The starting design was an 84-residue minibinder that lay with its third strand paired along a strand of the target, tRNA wybutosine-synthesizing protein 3 homolog from Bdelloidea. Its second helix and the preceding loop leaned against a neighboring target helix. None of these binders was made or tested; structures and outcomes alike were computed.

Target sequence: MSKHFDQWKHDALSSDKEDLSRKHSIDDYIVNVINRINGHNDYYTSSSCSGRTLVLSSSSTVTSSTKSDCQWLYVTHEHADLEAVLNCLEQRPKEIDMVSIKFEAFILHVICRTLECAKVLLNIALECGYRNSGLVISNQGKITLAIRSTHVLEVPLVIGGNLAVDQNYITQIVSIANEKMTANKTKIDKFSLCIENKLNIT

Starting binder: MVKAEDVDPDFAPGDFLAGMSDEEIEEVFVALVEPDEESGVAFYVFRFPDGSLVVYVQVIDPENPGDPFNDEVEEVIREELAAQ

Co-folded model of the target and the binder:
Amino acid sequence: MSKHFDQWKHDALSSDKEDLSRKHSIDDYIVNVINRINGHNDYYTSSSCSGRTLVLSSSSTVTSSTKSDCQWLYVTHEHADLEAVLNCLEQRPKEIDMVSIKFEAFILHVICRTLECAKVLLNIALECGYRNSGLVISNQGKITLAIRSTHVLEVPLVIGGNLAVDQNYITQIVSIANEKMTANKTKIDKFSLCIENKLNIT
Amino acid sequence: MVKAEDVDPDFAPGDFLAGMSDEEIEEVFVALVEPDEESGVAFYVFRFPDGSLVVYVQVIDPENPGDPFNDEVEEVIREELAAQ
Repeated sequence: MSKHFDQWKHDALSSDKEDLSRKHSIDDYIVNVINRINGHNDYYTSSSCSGRTLVLSSSSTVTSSTKSDCQWLYVTHEHADLEAVLNCLEQRPKEIDMVSIKFEAFILHVICRTLECAKVLLNIALECGYRNSGLVISNQGKITLAIRSTHVLEVPLVIGGNLAVDQNYITQIVSIANEKMTANKTKIDKFSLCIENKLNIT
Repeated sequence: MVKAEDVDPDFAPGDFLAGMSDEEIEEVFVALVEPDEESGVAFYVFRFPDGSLVVYVQVIDPENPGDPFNDEVEEVIREELAAQ
């Protein structure tokens, strides 16, 4: 198994507060889940997001752009505000060729000490409906559990520099994204309870 | 592009297969552990050239997954790790 786990965890957690304060320490909805997992001797978290709705743009290069080429015109970890979405589309820079709205559900990466504890946590995640989960075991024995649902939404709104959809369509897409955010938070609440009940601390 | 330790926040295990041809997938494929009646979940196991293992979960029966990571899946993974 991993003889290096204690060192990896120590290194990750010794910069934990500095890292959170610089990136996105405001992901409050999952902070108790993160703390519960990190408090267990056999796990630590490496990355997480509680879920978000984005309005993002790309340069003149269509669809195949990397994440580093995207500009986030609007982002929220709560329900998206229709007026804010409409405003960011209206006020977009003129050179923007492509704008999409995207919903991304909760995602959590957990480093596991052993295959046995990865098995326990993966089965909890699957029970709670995180059905796009899996494991990666590196050549150095690092066991990374990815916890993820199947829920995504990605809809282009601006194509070729022009709004490709009308306001009624945008209203409906924002409503759908918000329904997904509500379901996402409900699933996180279920996961939090499952962890409390089935993942003993210490 | 398979770097197990370079986990992106948007990472999903199935993303490791993105852009691979059927021939490339076959080269890295190790096993399919098919669902039994209780689990409703299949596990795909891949070994990549850098020696990493990727285990991808496919839910077949979304209503009742049970405890799908069972002894059979664990044995496949342990045998593949031991073969290194």

Binder L53, V55 and V57 made backbone hydrogen bonds to target I137, L135 and S133. Binder F69 sat among target L115, K119, L122 and L135, while binder D71 and E74 formed salt bridges with target K119, and binder R78 with target E116. The binder's N-terminal loop also reached the target, resting F16 on target V136.

The first candidate, Y56→Q/V57→A, gave a gain in predicted affinity. Binder Y56 had only grazed target N132, whereas the glutamine hydrogen-bonded to target N132 and R148 and to the backbone of N132 and S133. The alanine kept the strand pairing with target S133 and the contact with target L126. The binder shifted, bringing its F43 onto that leucine too. Either edit could have been responsible, and both went into the baseline, the design on which further edits were made.

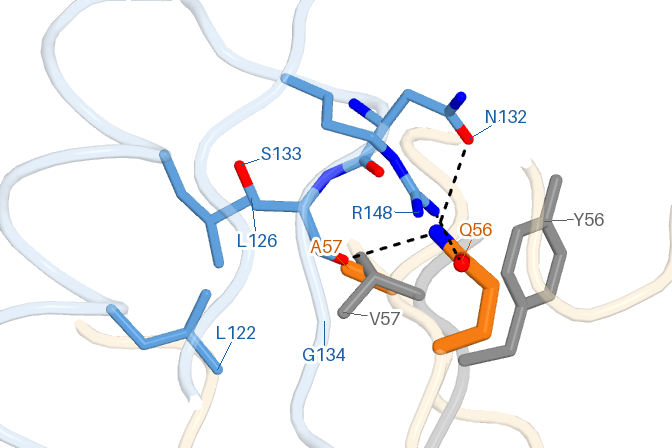
Y56→Q and V57→A near target L126, N132, S133 and R148, with old side chains gray, new ones orange and target residues blue. These views use one predicted model apiece and draw its polar contacts as dashes; a bond that most other predictions lack is treated as absent in the text.

With V7→I/Q56→Y built in, the target was predicted to find the binder much the same partner. Neither side chain at binder position 7 made a steady contact. The restored tyrosine gave up the glutamine's hydrogen bonds and merely brushed target N132 and S133. That this cost so little suggested the earlier gain owed more to the alanine than to the polar network. The baseline kept Q56.

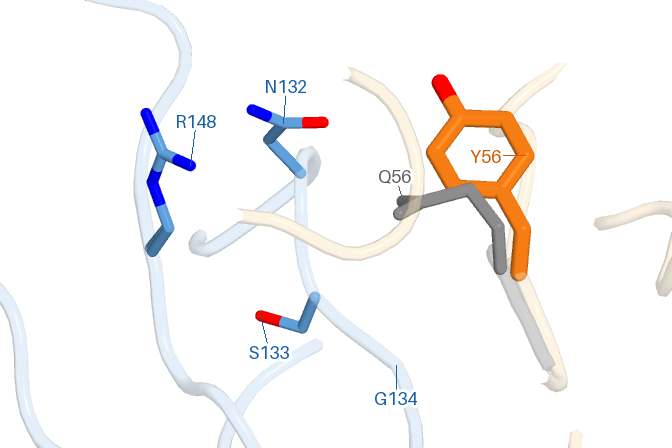
Q56→Y beside target N132, S133, G134 and R148.

Taken together, V2→I/V55→W appeared to disfavor predicted binding severely. Binder V2 had had no stable contact, while V55 had paired with target L135 in the middle of the strand. The edited binder could not be placed with confidence, so there were no new contacts to read. A tryptophan too large for that junction was a plausible cause, though the edits were not separated.

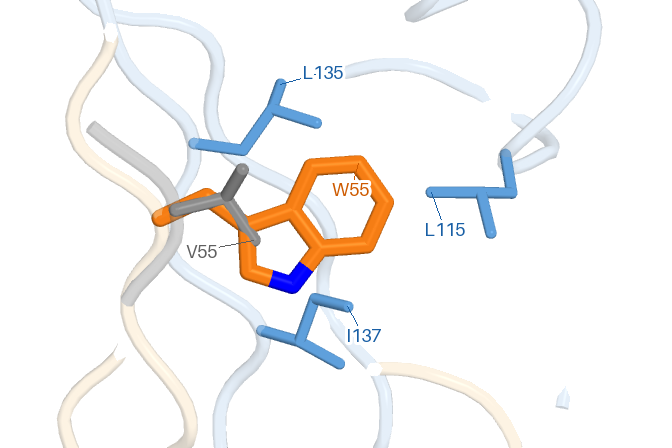
V55→W with target L115, L135 and I137.

Engineered into the baseline, F16→E/P68→A tightened modelled binding. The glutamate let go of target V136, where the phenylalanine had rested, and found no steady partner. Binder position 68 traded the proline's packing on target L126 for a backbone hydrogen bond to target N123, and binder P65 took over L126 as the pose adjusted. Removing a proline frees a backbone amide and relaxes a loop, which may have helped, but neither edit was tried alone. Both were carried forward.

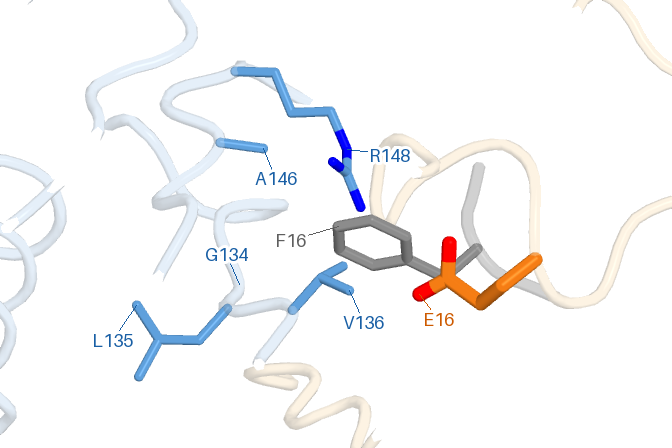
F16→E near target V136, A146 and R148.

Within the binder, A57→Y/R78→A sharply decreased predicted affinity. The tyrosine packed against target L122, L126 and S133, but the alanine's backbone bond to S133 was gone. Truncating binder R78 removed its salt bridge to target E116 and its packing on target L115. The binder moved, and its F69 and D71 lost their polar links to target N123 and K119, respectively. With both strand and helix disturbed, either edit could have done the damage.

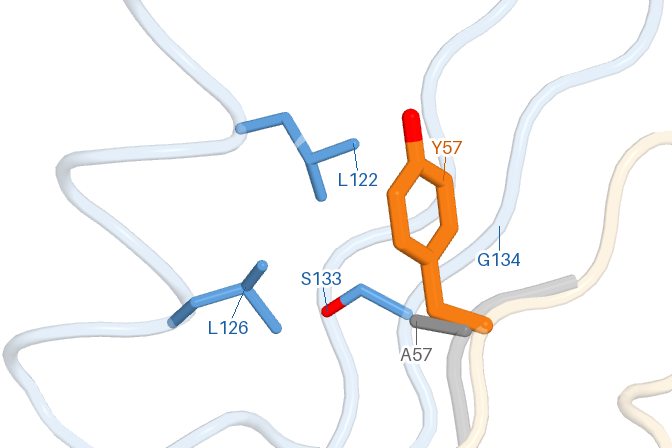
A57→Y among target L122, L126, S133 and G134.

The computed binding call for D8→H/F69→W was essentially no change. Binder position 8 went from no lasting contact to a glancing one with target N132. The tryptophan covered target K119, L122 and L135 as the phenylalanine had, but without the backbone bond to target N123. Binder F43 gained a contact with target L122, while the salt bridges to target K119 lapsed. The larger ring seemed to fit without net benefit, and the baseline stood.

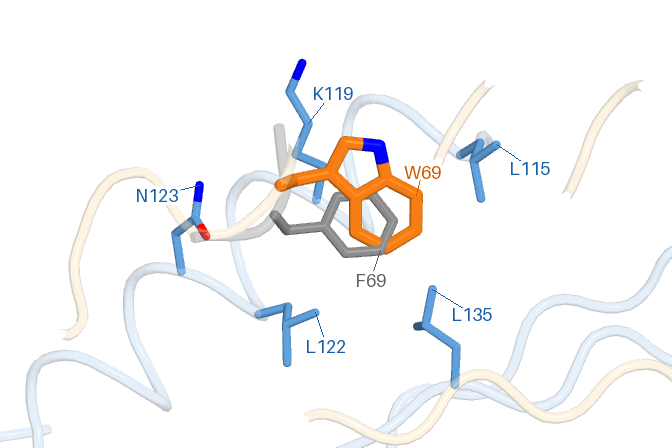
F69→W with target L115, K119, L122, N123 and L135.

The candidate V55→I/F69→H came out near parity in predicted affinity. The histidine held none of the phenylalanine's contacts steadily, and the pose shifted. The isoleucine kept the backbone bond to target L135 and added packing on target L135 and I137. Extra hydrophobic contact on the strand may have offset the loss in the loop, or binder F69 may have mattered less than its contacts implied. Neither edit was kept.

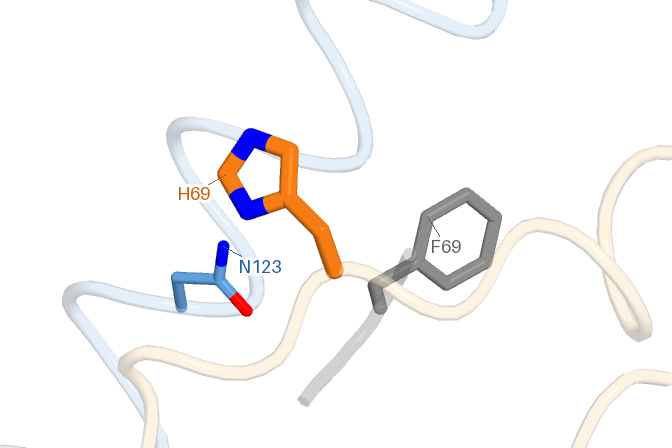
F69→H near target N123, with the old binder laid onto the new pose.

Given V59→L/R78→K, the binder was expected to be about as good a partner for the target as before. The leucine lay against target R131 just as the valine had. The lysine retained the arginine's packing on target L115 but not its salt bridge to target E116, which suggested that this ion pair contributed little. The baseline was unchanged.

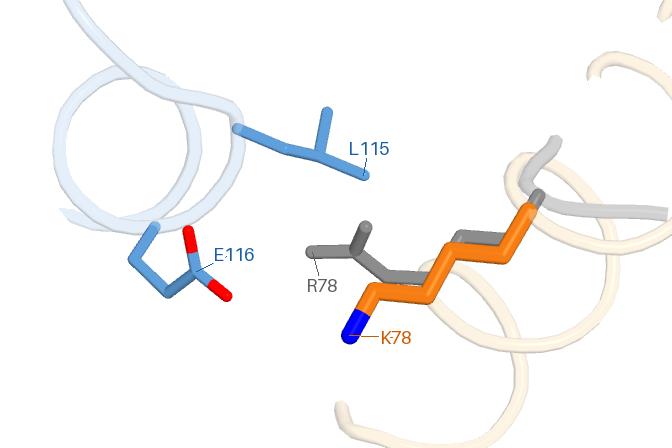
R78→K beside target L115 and E116.

As a pair, V2→T/L53→W appeared to disfavor binding in the prediction. Binder position 2 had no steady contact before or after. The tryptophan preserved the backbone bond to target I137 and packed on that residue, but binder L81 lost its own contact there, and binder I77 and R78 came off target L115. The indole may have taken up room that the binder's helix needed.

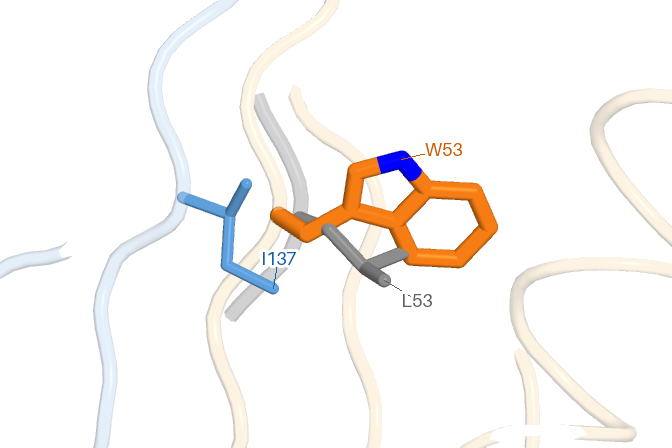
L53→W next to target I137.

Introduced into the baseline, V59→K loosened predicted binding. The valine had packed on target R131, and the lysine made no lasting contact at all. Since leucine had been tolerated here, the position seemed to suit an aliphatic side chain that could lie along the arginine, where another positive charge would tend to be repelled.

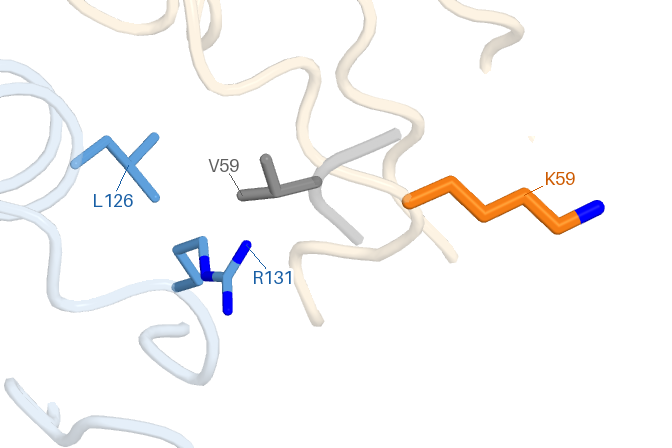
V59→K near target L126 and R131.

Within the binder's second helix, E74→I increased predicted affinity. The glutamate had touched target L115 and formed a salt bridge with target K119, but it also sat close to the like charge of target E116. The isoleucine packed on both L115 and K119 in a shifted pose. Relief of that repulsion, together with a better match to the leucine and the lysine's hydrocarbon stem, probably outweighed the lost salt bridge. This edit joined the baseline.

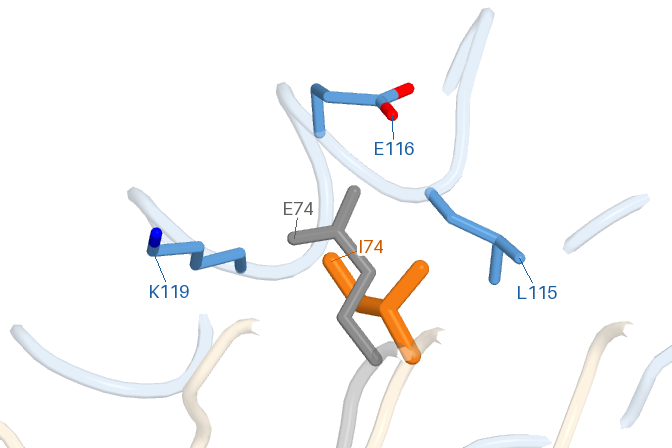
E74→I with target L115, E116 and K119.

For V7→F/D71→E, the predicted call was no real change. Binder V7 had by now settled against target W72, a contact the phenylalanine did not keep. The glutamate formed the same salt bridge to target K119 as the aspartate, so either length of acid apparently served. The baseline stayed as it was.

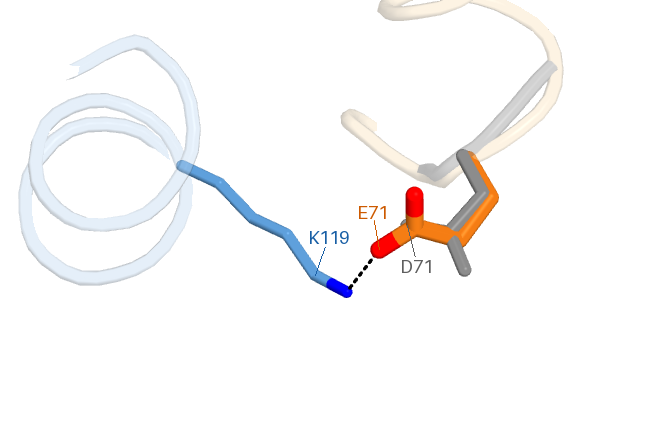
D71→E beside target K119.

The candidate E16→Q/A68→R showed a loss of predicted affinity. In this baseline binder E16 rested on target V136, which the glutamine only skimmed. The arginine packed on target L126 but gave up the alanine's backbone bond to target N123. Binder P65 also left L126, and binder G66 lost a backbone bond to target E127. The long side chain may have unseated the loop, although its effect was not isolated.

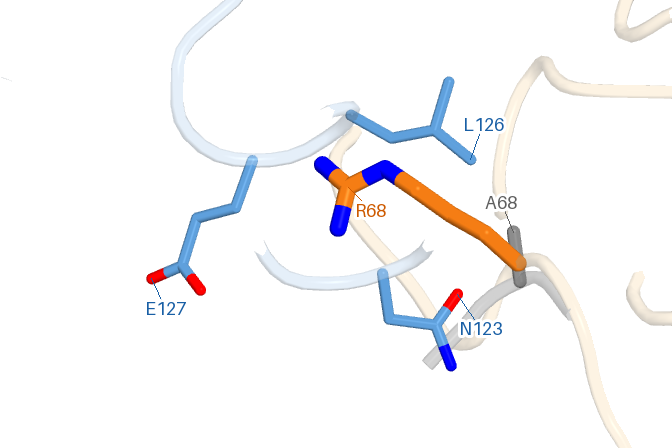
A68→R near target N123, L126 and E127.

With P9→Y/A57→Y engineered in, the target was predicted to find the binder a looser partner. Binder position 9 made no steady contact either way. Binder Y57 reached target L126, R131 and S133 and hydrogen-bonded to the backbone of target Y130. However, the strand pairing with S133 was lost, and in the shifted pose binder Q56 lost its bonds to target N132 and S133. Both candidates carrying this tyrosine had broken the same backbone pairing, suggesting that bulk here pried the strand end away.

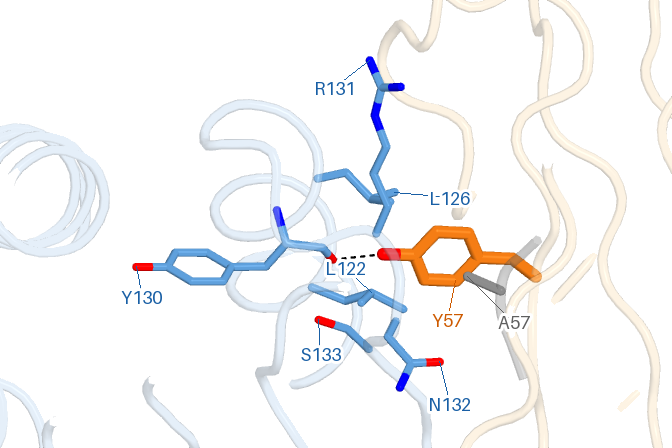
A57→Y among target L126, Y130, R131, N132 and S133.

Taken together, K3→L/G66→Q appeared neutral for modelled binding. The leucine found target T45 and S46, where the lysine had had no steady partner, and the glutamine replaced the glycine's backbone bond to target E127 with packing. The pose shifted and further contacts formed, including a salt bridge from binder D6 to target R52. The contacts did not explain why these additions brought no benefit, and neither edit was retained.

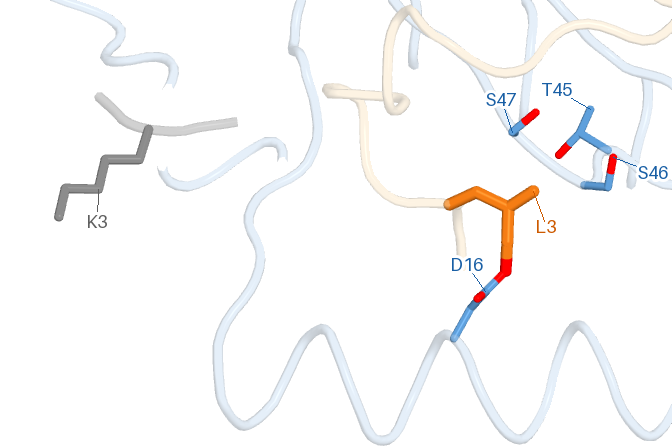
K3→L near target D16, T45, S46 and S47, with the old binder superposed on the new pose.

Engineered alone into the baseline, F69→W loosened predicted binding. The indole kept the phenylalanine's packing partners and added target L115 and A118, but lost the backbone bond to target N123. Binder I74 came off target L115, and binder D71 and G66 lost their links to target K119 and E127. Tryptophan had been tolerated earlier, alongside D8→H and with glutamate at binder position 74, so it may now have been competing with the isoleucine for the same surface.

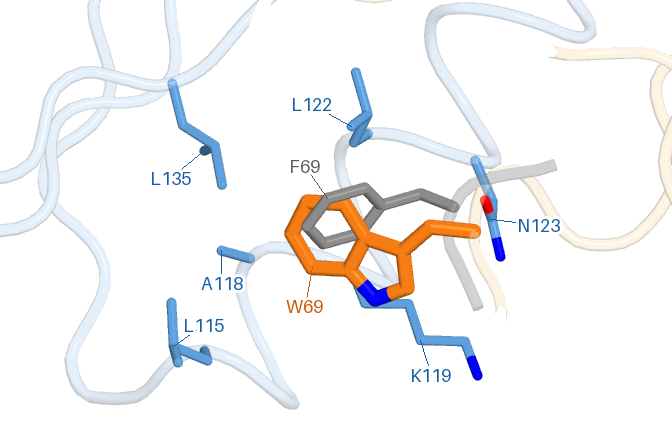
F69→W among target L115, A118, K119, L122, N123 and L135.

The best design was therefore the one carrying F16→E/Y56→Q/V57→A/P68→A/E74→I. It was predicted to bind far better than the starting design, and its interface was modelled with confidence.

Final binder: MVKAEDVDPDFAPGDELAGMSDEEIEEVFVALVEPDEESGVAFYVFRFPDGSLVVQAQVIDPENPGDAFNDEVIEVIREELAAQ

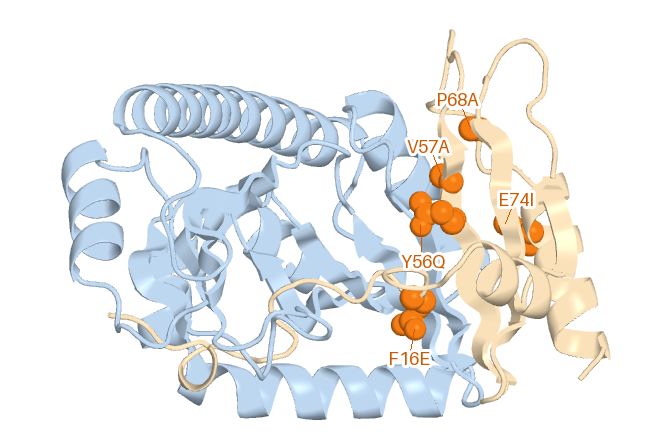
The whole final complex, with the target pale blue, the binder pale orange and the side chains that differ from the start as orange spheres.

Overall, the predictions favored a binder whose residues 53, 55 and 57 kept their backbone pairing with target I137, L135 and S133. Modest side chains suited those positions: leucine at 53, valine or perhaps isoleucine at 55, and alanine at 57. Every candidate with a large aromatic at one of them fared worse, though each carried a second edit. Glutamine at binder position 56 supplied hydrogen bonds but seemed replaceable, and position 59 preferred an aliphatic residue to lysine beside target R131.

Along the target helix, the predictions favored isoleucine over glutamate at binder position 74, against target L115 and K119 and near the acidic E116. With that in place, phenylalanine served better than tryptophan at binder position 69. Less directly, they supported alanine at binder position 68, with its backbone bonded to target N123, and accepted either acid at 71. The things to avoid were like charges near target E116 or R131, and bulky side chains that gained contacts of their own at the expense of backbone hydrogen bonds or a neighbor's packing.